# Recognition of a crustacyanin-A2 subunit-like protein by a minibinder

The target was the crustacyanin-A2 subunit-like protein of Aphidius gifuensis.

Target sequence: MLVILFLSIFATNSFAQIEVYDVPDFNQIENFNKTAYAGIWYDIFRIPNVIDFGDKCSVVTYELNQQLGSYKMTINAINTITKKYRNSIAAALPKENQQSAFTFRYPIVPPIDLGTIYILDTDYENYAVWIGIIPLREYSWMFAFITSRKPTLSSEYYKKAVEILSANNAPIGALLPVEQTCSNIINT

Starting binder sequence: MTEDQKVDAAIEAFVKLVSIARSEGPERKKKAQVSNPEIREAVERAAEKAEKNGLHSQARFLRDAL

Predicted complex (target, then binder):
């Protein structure tokens, strides 16, 4: 029954799935500071995916497990389909021999490693930009995020993030803004 | 079931289908064989509908999950 609901939505709505047949070696951040990256990041622009379908005002809180080098990701948003607050929990697990790439673990039973998050650049205090890859059999799906420590991002940081995405072969024309005018969410 | 639970269930269904669609060889055959026949037929119909709606990448994904 529940899978049939998904199929109905999925067969009739575009999710802007970007196919990638040859996943590049994305540049990574040398000496990535996991502690400095922790905390709150607002989604400002994205190349969308199914996981964030219908979400607005999305905020991800990264809590570092220093022993494991992993993050607990708490994703809070308002879902435009339900018009209610939504909370999800996921994990970012360090990848062997990777400085700023993480396995994205979706916490169903059993847990599924959905794909990889590649953090391409961040100054830790203002902006970050990352690409997500969901591997399939003969191709992958790509998505991306430009994020900020605040619910806004200056045009200077936006231009830098877009240049980084473009340099890494992300189709920047697929970027869509994420609404962040849901003031007072944090106060409740 | 609340609307939030329906969205979460839909995402869970998607993630499970990703696991099937990326599988290869004996593991893929094993995973596909455990699928409910009614669910398999629903996936087939959804792939056809996605194709008719011009959603070619999504249709391919669904067919790979069969």
């Amino acid at each position: 029954m529940l899978v049939i609901l998904f199929l109905s939505i999925f067969a009739t709505n575009s999710f802007a799935q970007i196919e990638v047949y040859d996943v590049p070696d994305f540049n990574q951040i040398e000496n990535f500071n996991k502690t400095a990256y922790a905390g709150i990041w607002y989604d400002i622009f994205r190349i969308p995916n199914v996981i964030d379908f219908g979400d607005k005002c999305s905020v991800v809180t990264y809590e570092l497990n220093q022993q494991l080098g992993s993050y607990k990701m708490t994703i809070n948003a308002i879902n435009t389909i339900t018009k209610k607050y939504r909370n999800s929990i996921a994990a970012a697990l360090p990848k062997e021999n990777q400085q700023s790439a993480f396995t994205f673990r979706y916490p169903i039973v059993p847990p599924i490693d959905l794909g990889t998050i590649y953090i391409l650049d961040t100054d830790y205090e203002n902006y970050a930009v990352w690409i997500g890859i969901i591997p399939l059999r003969e191709y992958s799906w790509m998505f991306a995020f430009i994020t900020s420590r605040k619910p806004t991002l200056s045009s200077e940081y936006y231009k830098k993030a877009v240049e980084i995405l473009s340099a890494n072969n992300a189709p920047i024309g697929a970027l869509l803004p994420v609404e962040q005018t849901c003031s007072n969410i944090i106060n409740t | 079931m609340t609307e939030d639970q329906k969205v979460d269930a839909a995402i869970e269904a998607f993630v499970k289908l990703v696991s099937i669609a990326r599988s290869e060889g004996p593991e893929r055959k094993k995973k596909a064989q455990v699928s409910n026949p009614e669910i398999r037929e629903a996936v087939e119909r959804a792939a056809e509908k996605a194709e008719k709606n011009g959603l070619h990448s999504q249709a391919r994904f669904l067919r790979d999950a069969l």

All structures and binding outcomes described here are computational predictions, and none came from an assay.

## Helix 4 and the target's N-terminal segment

The first trial was R60G. In helix 4 of the binder, R60 formed a salt bridge with target E138, hydrogen-bonded to Y21 and rested against Y139. Predicted affinity for the variant fell sharply from that of the starting design, which remained the baseline. The complex could no longer be placed reliably. Glycine offers neither charge nor reach and tends to loosen a helix, any of which could have contributed.

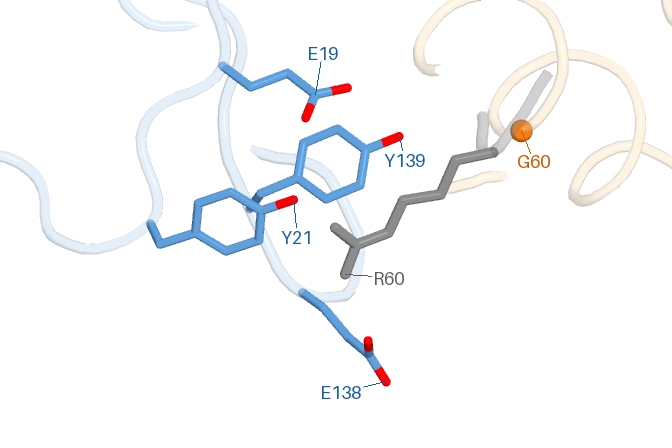
R60G beside target E19, Y21, E138 and Y139, with the old side chain in gray, the new one in orange and target residues in blue. Here and below, any dashes link polar atoms that lie close in one sampled model; a bond that most other predictions lack is treated as absent in the text.

A9Y enlarged an alanine in helix 1 that lay against target L2. With this substitution, modelled binding stayed about where it was. The tyrosine only grazed L2, so its ring apparently found little to cover.

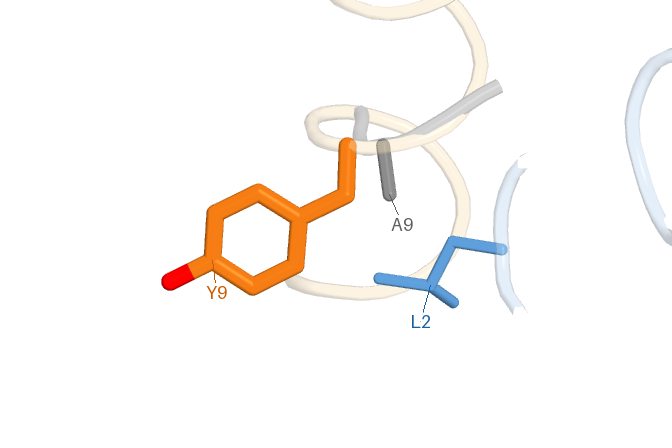
A9Y with target L2.

S57P replaced a helix 4 serine that hydrogen-bonded to target E19 and W141 and packed against E19. In simulations of the complex, the variant was predicted to bind about as favorably as the baseline. Proline kept the packing but lost the hydrogen bonds, and binder D64 stopped packing against target R137. The hydroxyl seemed dispensable, and proline was probably tolerated because the position lies at the start of the helix.

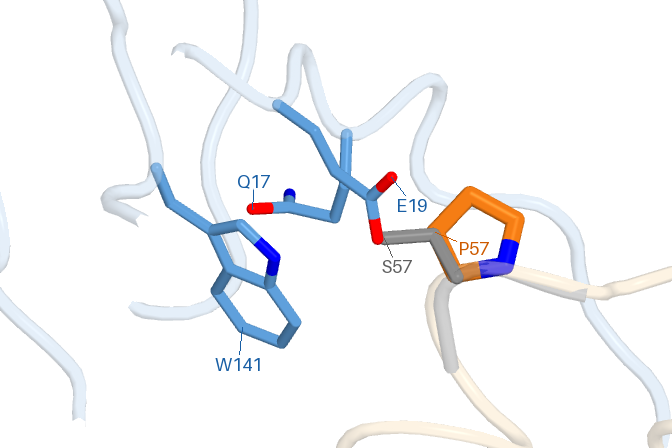
S57P with target Q17, E19 and W141.

I39A shortened a helix 3 side chain that touched target V3. Predicted binding afterward was on par with the baseline. Alanine made no lasting contact, and helix 1 lost its packing against target L2, L5 and F6. Meanwhile, binder L55 gained target A11 and A16, and the backbone of binder F61 hydrogen-bonded to target Y139. Either these changes balanced or the contacts near the target's N terminus were worth little.

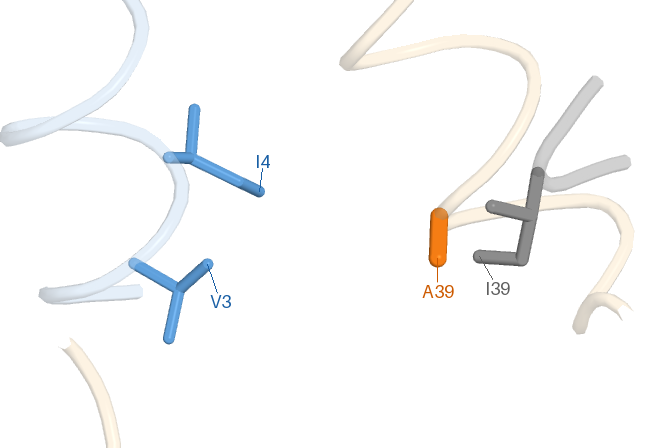
I39A with target V3 and I4.

S57N put an amide in place of the serine that bonded to target E19 and W141. The computed effect was essentially neutral. Like proline, asparagine packed against E19 without keeping the hydrogen bonds, again suggesting that they added little.

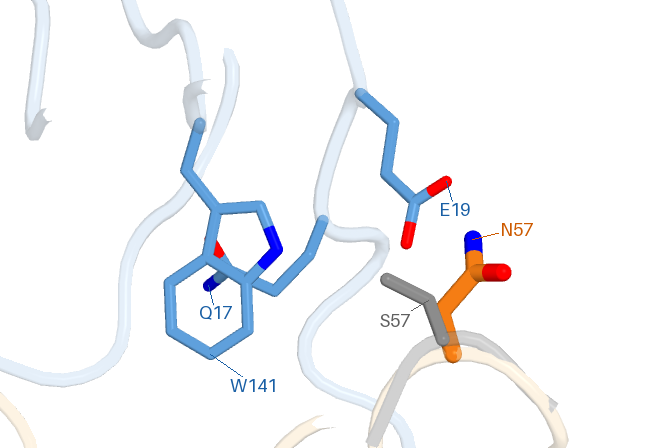
S57N with target Q17, E19 and W141.

## Around the R137 loop and along helices 3 and 4

A21Y altered a helix 1 alanine that just reached target R137. Predicted affinity went down. Tyrosine packed against target L136 and R137, while binder K31 and A32 also engaged R137, and binder R28 no longer held its like charge nearby. However, binder R22 lost its packing on L136, and E24 its packing on R137. The ring may have displaced neighbors that fitted this loop better.

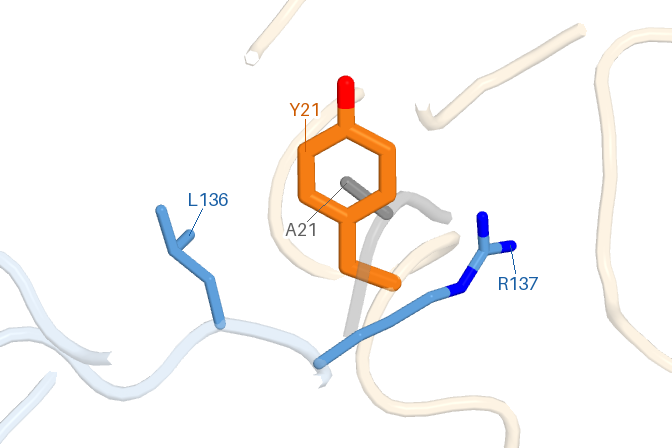
A21Y with target L136 and R137.

L55F changed a leucine in the loop before helix 4, which lay along target T12, N13 and S14. Modelled binding hardly moved. Phenylalanine kept those partners and added A11, suggesting that this small, mostly polar stretch gave a larger hydrophobic group little extra to bury.

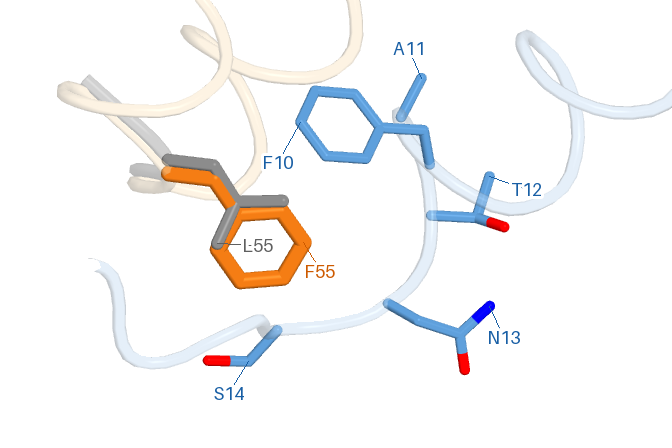
L55F with target F10 through S14.

A50L added bulk in helix 3, where alanine sat against target A11. The variant was predicted to bind less favorably than the baseline. Leucine reached target F10 as well as A11, but binder N53 lost its hydrogen bond to the A11 backbone, and binder K49 and A13 lost target T12 and V3, respectively. Despite some new packing by binder L55 and L62, the larger side chain probably disturbed a close fit.

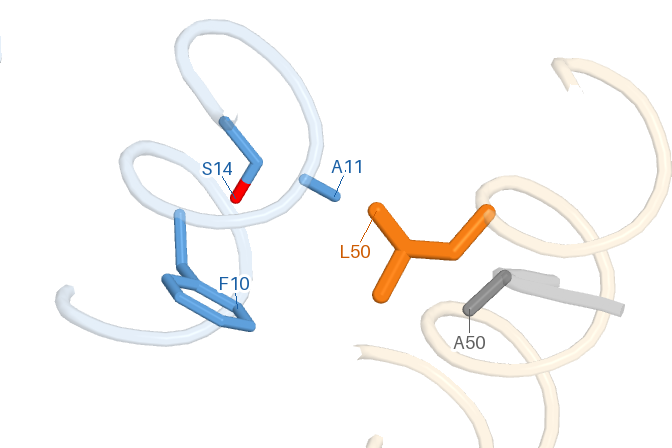
A50L with target F10, A11 and S14.

R60F substituted an aromatic ring for the arginine that engaged target Y21, E138 and Y139. Predicted binding was far worse than that of the baseline, and no dependable pose emerged. Since neither glycine nor phenylalanine could stand in, the position likely needed arginine's charge and hydrogen bonding, for which bulk was no replacement.

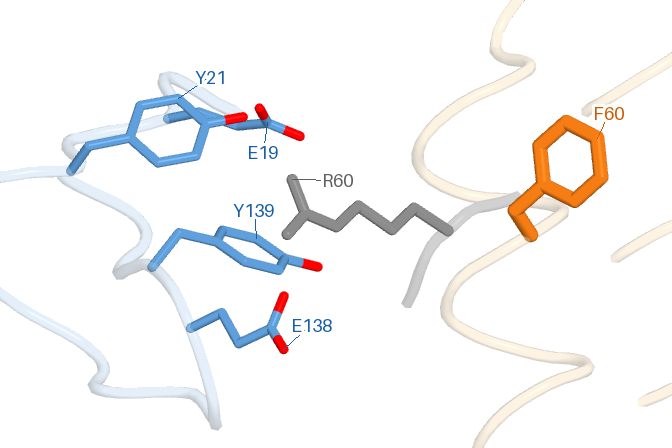
R60F laid onto the earlier design's pose, with target E19, Y21, E138 and Y139.

E24P replaced a glutamate in the loop after helix 1 that packed against target R137. The modelled effect was negligible. Proline only brushed R137, and binder K6 lost touch with target L5. Although glutamate and arginine carry opposite charges, they had formed no salt bridge here, which may explain why little was lost.

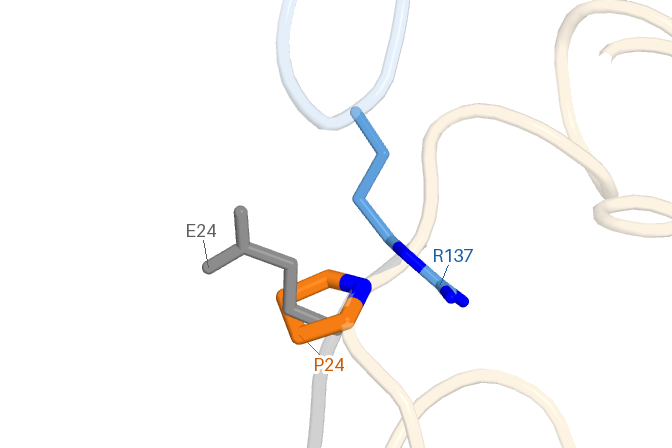
E24P with target R137.

L62Q made a helix 4 position polar, where leucine had packed against target F10. Predicted affinity dropped steeply, and the binder had no reliable placement. An amide is a poor substitute for leucine in a nonpolar environment, whether that environment was the interface or the binder's own core.

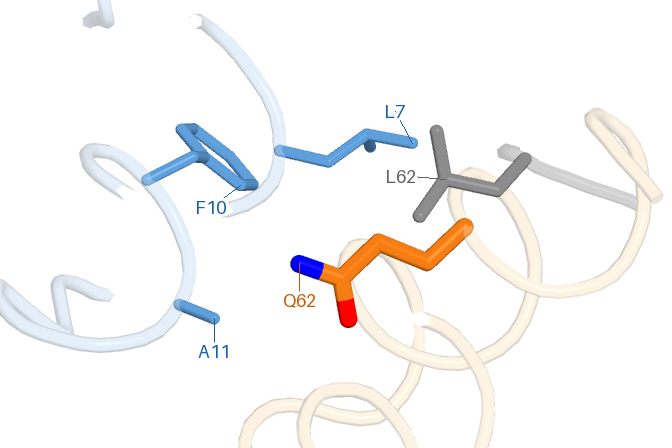
L62Q with target L7, F10 and A11.

## The helix 3 face

I39N placed asparagine at the isoleucine that touched target V3. Here modelled binding improved, and the variant became the baseline. Asparagine itself had no persistent partner, but the pose shifted. Binder M1, K6 and A9 left target L2 and L5, while binder S19, K49 and L55 gained target I112, F53 and P48, respectively. Losing the V3 contact could not be the whole reason, because alanine had lost it too without benefit. The polar residue may have favored a different docking arrangement, though the contacts did not show how.

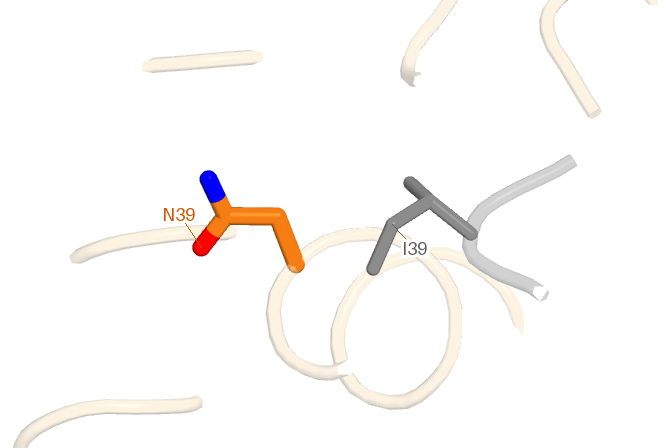
I39N with the old binder laid onto the new pose and no target residue near enough to be drawn.

K49W was made on the I39N baseline, in which the helix 3 lysine packed against target F53 and hydrogen-bonded to T80. In simulations, the variant was predicted to bind far more favorably, and it became the new baseline. Tryptophan gave up the hydrogen bond and spread over target D52, F53 and G54. Binder V7, A10 and I11 also closed on F53, while binder L55 withdrew from it. The broad indole ring probably suited this loop, where glycine leaves the backbone accessible, and helped enclose F53 between helices 1 and 3.

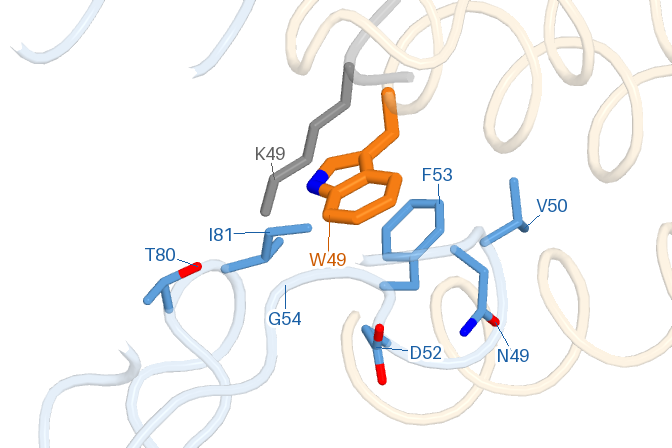
K49W with target N49, V50, D52, F53, G54, T80 and I81.

## Helices 4 and 1 at the rim

L62D introduced a charge at a leucine that now made only glancing contact with target V50. Predicted binding was far worse than that of the I39N+K49W baseline, with no trustworthy pose. So slight a contact could hardly explain the loss. Together with L62Q, the result suggested that leucine supported the binder's own hydrophobic packing.

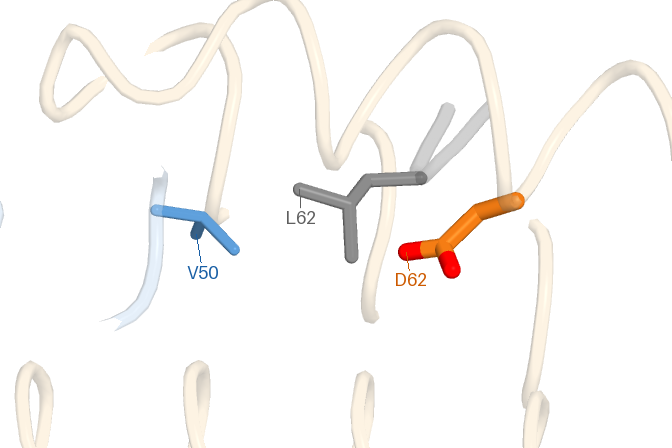
L62D with target V50.

D4R reversed a charge near the start of helix 1, where aspartate lightly touched target T82 and K84. The computed effect was unfavorable. Arginine hydrogen-bonded to the backbone of target Y85 and N87 and packed against R86. Binder E3 and W49 gained target T82 and N49, respectively, while binder Q58 lost target Q17. Placing a positive charge near target K84 and R86 may have cost more than the new bonds returned.

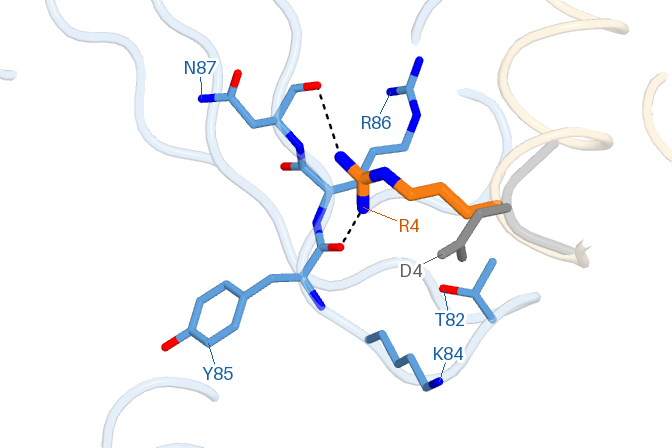
D4R with target T82, K84, Y85, R86 and N87.

S19D changed a helix 1 serine that rested on target I112. Predicted affinity stayed about the same. Aspartate kept that contact, and its carboxylate presumably remained exposed to solvent.

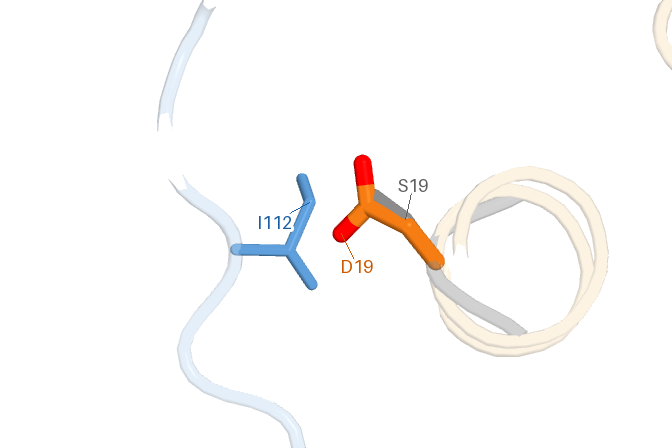
S19D with target I112.

## The loop before helix 4

G54I added a branched side chain to a binder loop glycine that skimmed target A16 and Q17. Modelled binding got worse. Isoleucine made only faint contact with target F15 and Q17. Binder A46, W49 and S57 gained some packing, but binder V15 lost target I108 and binder F61 lost target L136. Branching close to the backbone may have strained the loop.

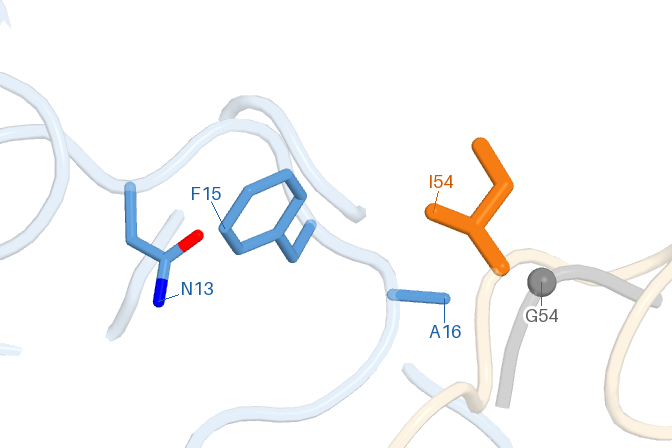
G54I with target N13, F15 and A16.

G54M replaced the same glycine, near target A16 and Q17, with an unbranched side chain. In the modelled complex, this variant bound about as favorably as the baseline, which was retained. Methionine packed against target F15, and binder R28 approached the like-charged target R137. Binder F61 again lost target L136, so that loss alone could not explain the isoleucine result. Glycine was evidently replaceable, and methionine's flexibility may have made it easier to accommodate.

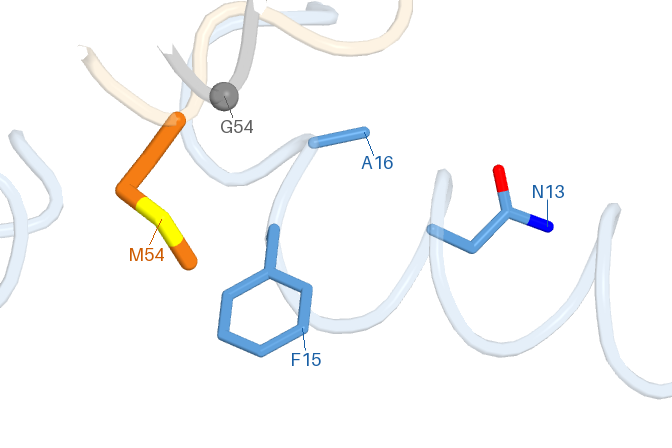
G54M with target N13, F15 and A16.

## The assembled interface

The best design was I39N+K49W. It was predicted to bind far better than the starting binder, and its interface was modelled with confidence.

Final binder sequence: MTEDQKVDAAIEAFVKLVSIARSEGPERKKKAQVSNPENREAVERAAEWAEKNGLHSQARFLRDAL

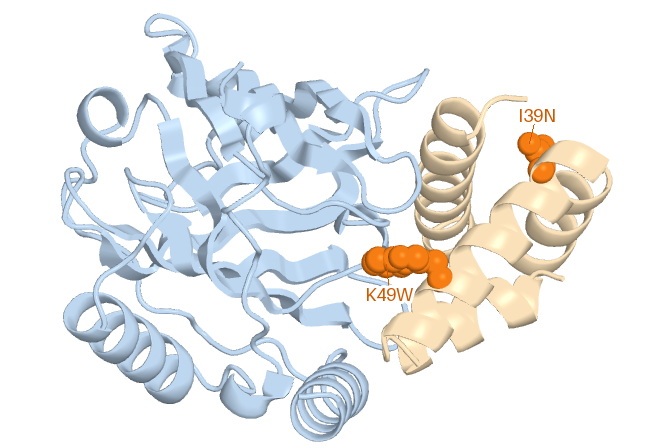
The whole final complex, with the target in pale blue, the binder in pale orange and the side chains that differ from the start as orange spheres.

The predictions favored a binder that enclosed target F53, using a large aromatic residue at position 49 together with the aliphatic V7, A10 and I11. Further along helix 1, nonpolar F14, V15 and V18 covered target V50, I51, Y106, I108, I112, L114 and W141. Binder L55 lay on target P48 to V50, and binder F61 on target L136 and W141. Of these positions, only 49 and 55 were varied, so the roles of the others rested on modelled contacts alone.

Polar interactions bordered this surface. Binder D8 paired with target R86, binder R22 bonded to the backbone of target D113, L114 and P135, and binder Q58 to that of target V50. Binder R60, whose replacements were tested only in the starting pose, ended in a salt bridge with target E19.

The predictions favored keeping arginine at binder position 60, leucine at 62 and asparagine at 39, the last apparently acting through the pose. Positions 9, 19, 24, 55 and 57 tolerated the substitutions tried. The changes the predictions disfavored were polar residues at 62, arginine at 4, isoleucine at 54 and, in the starting pose, added bulk at 21 or 50.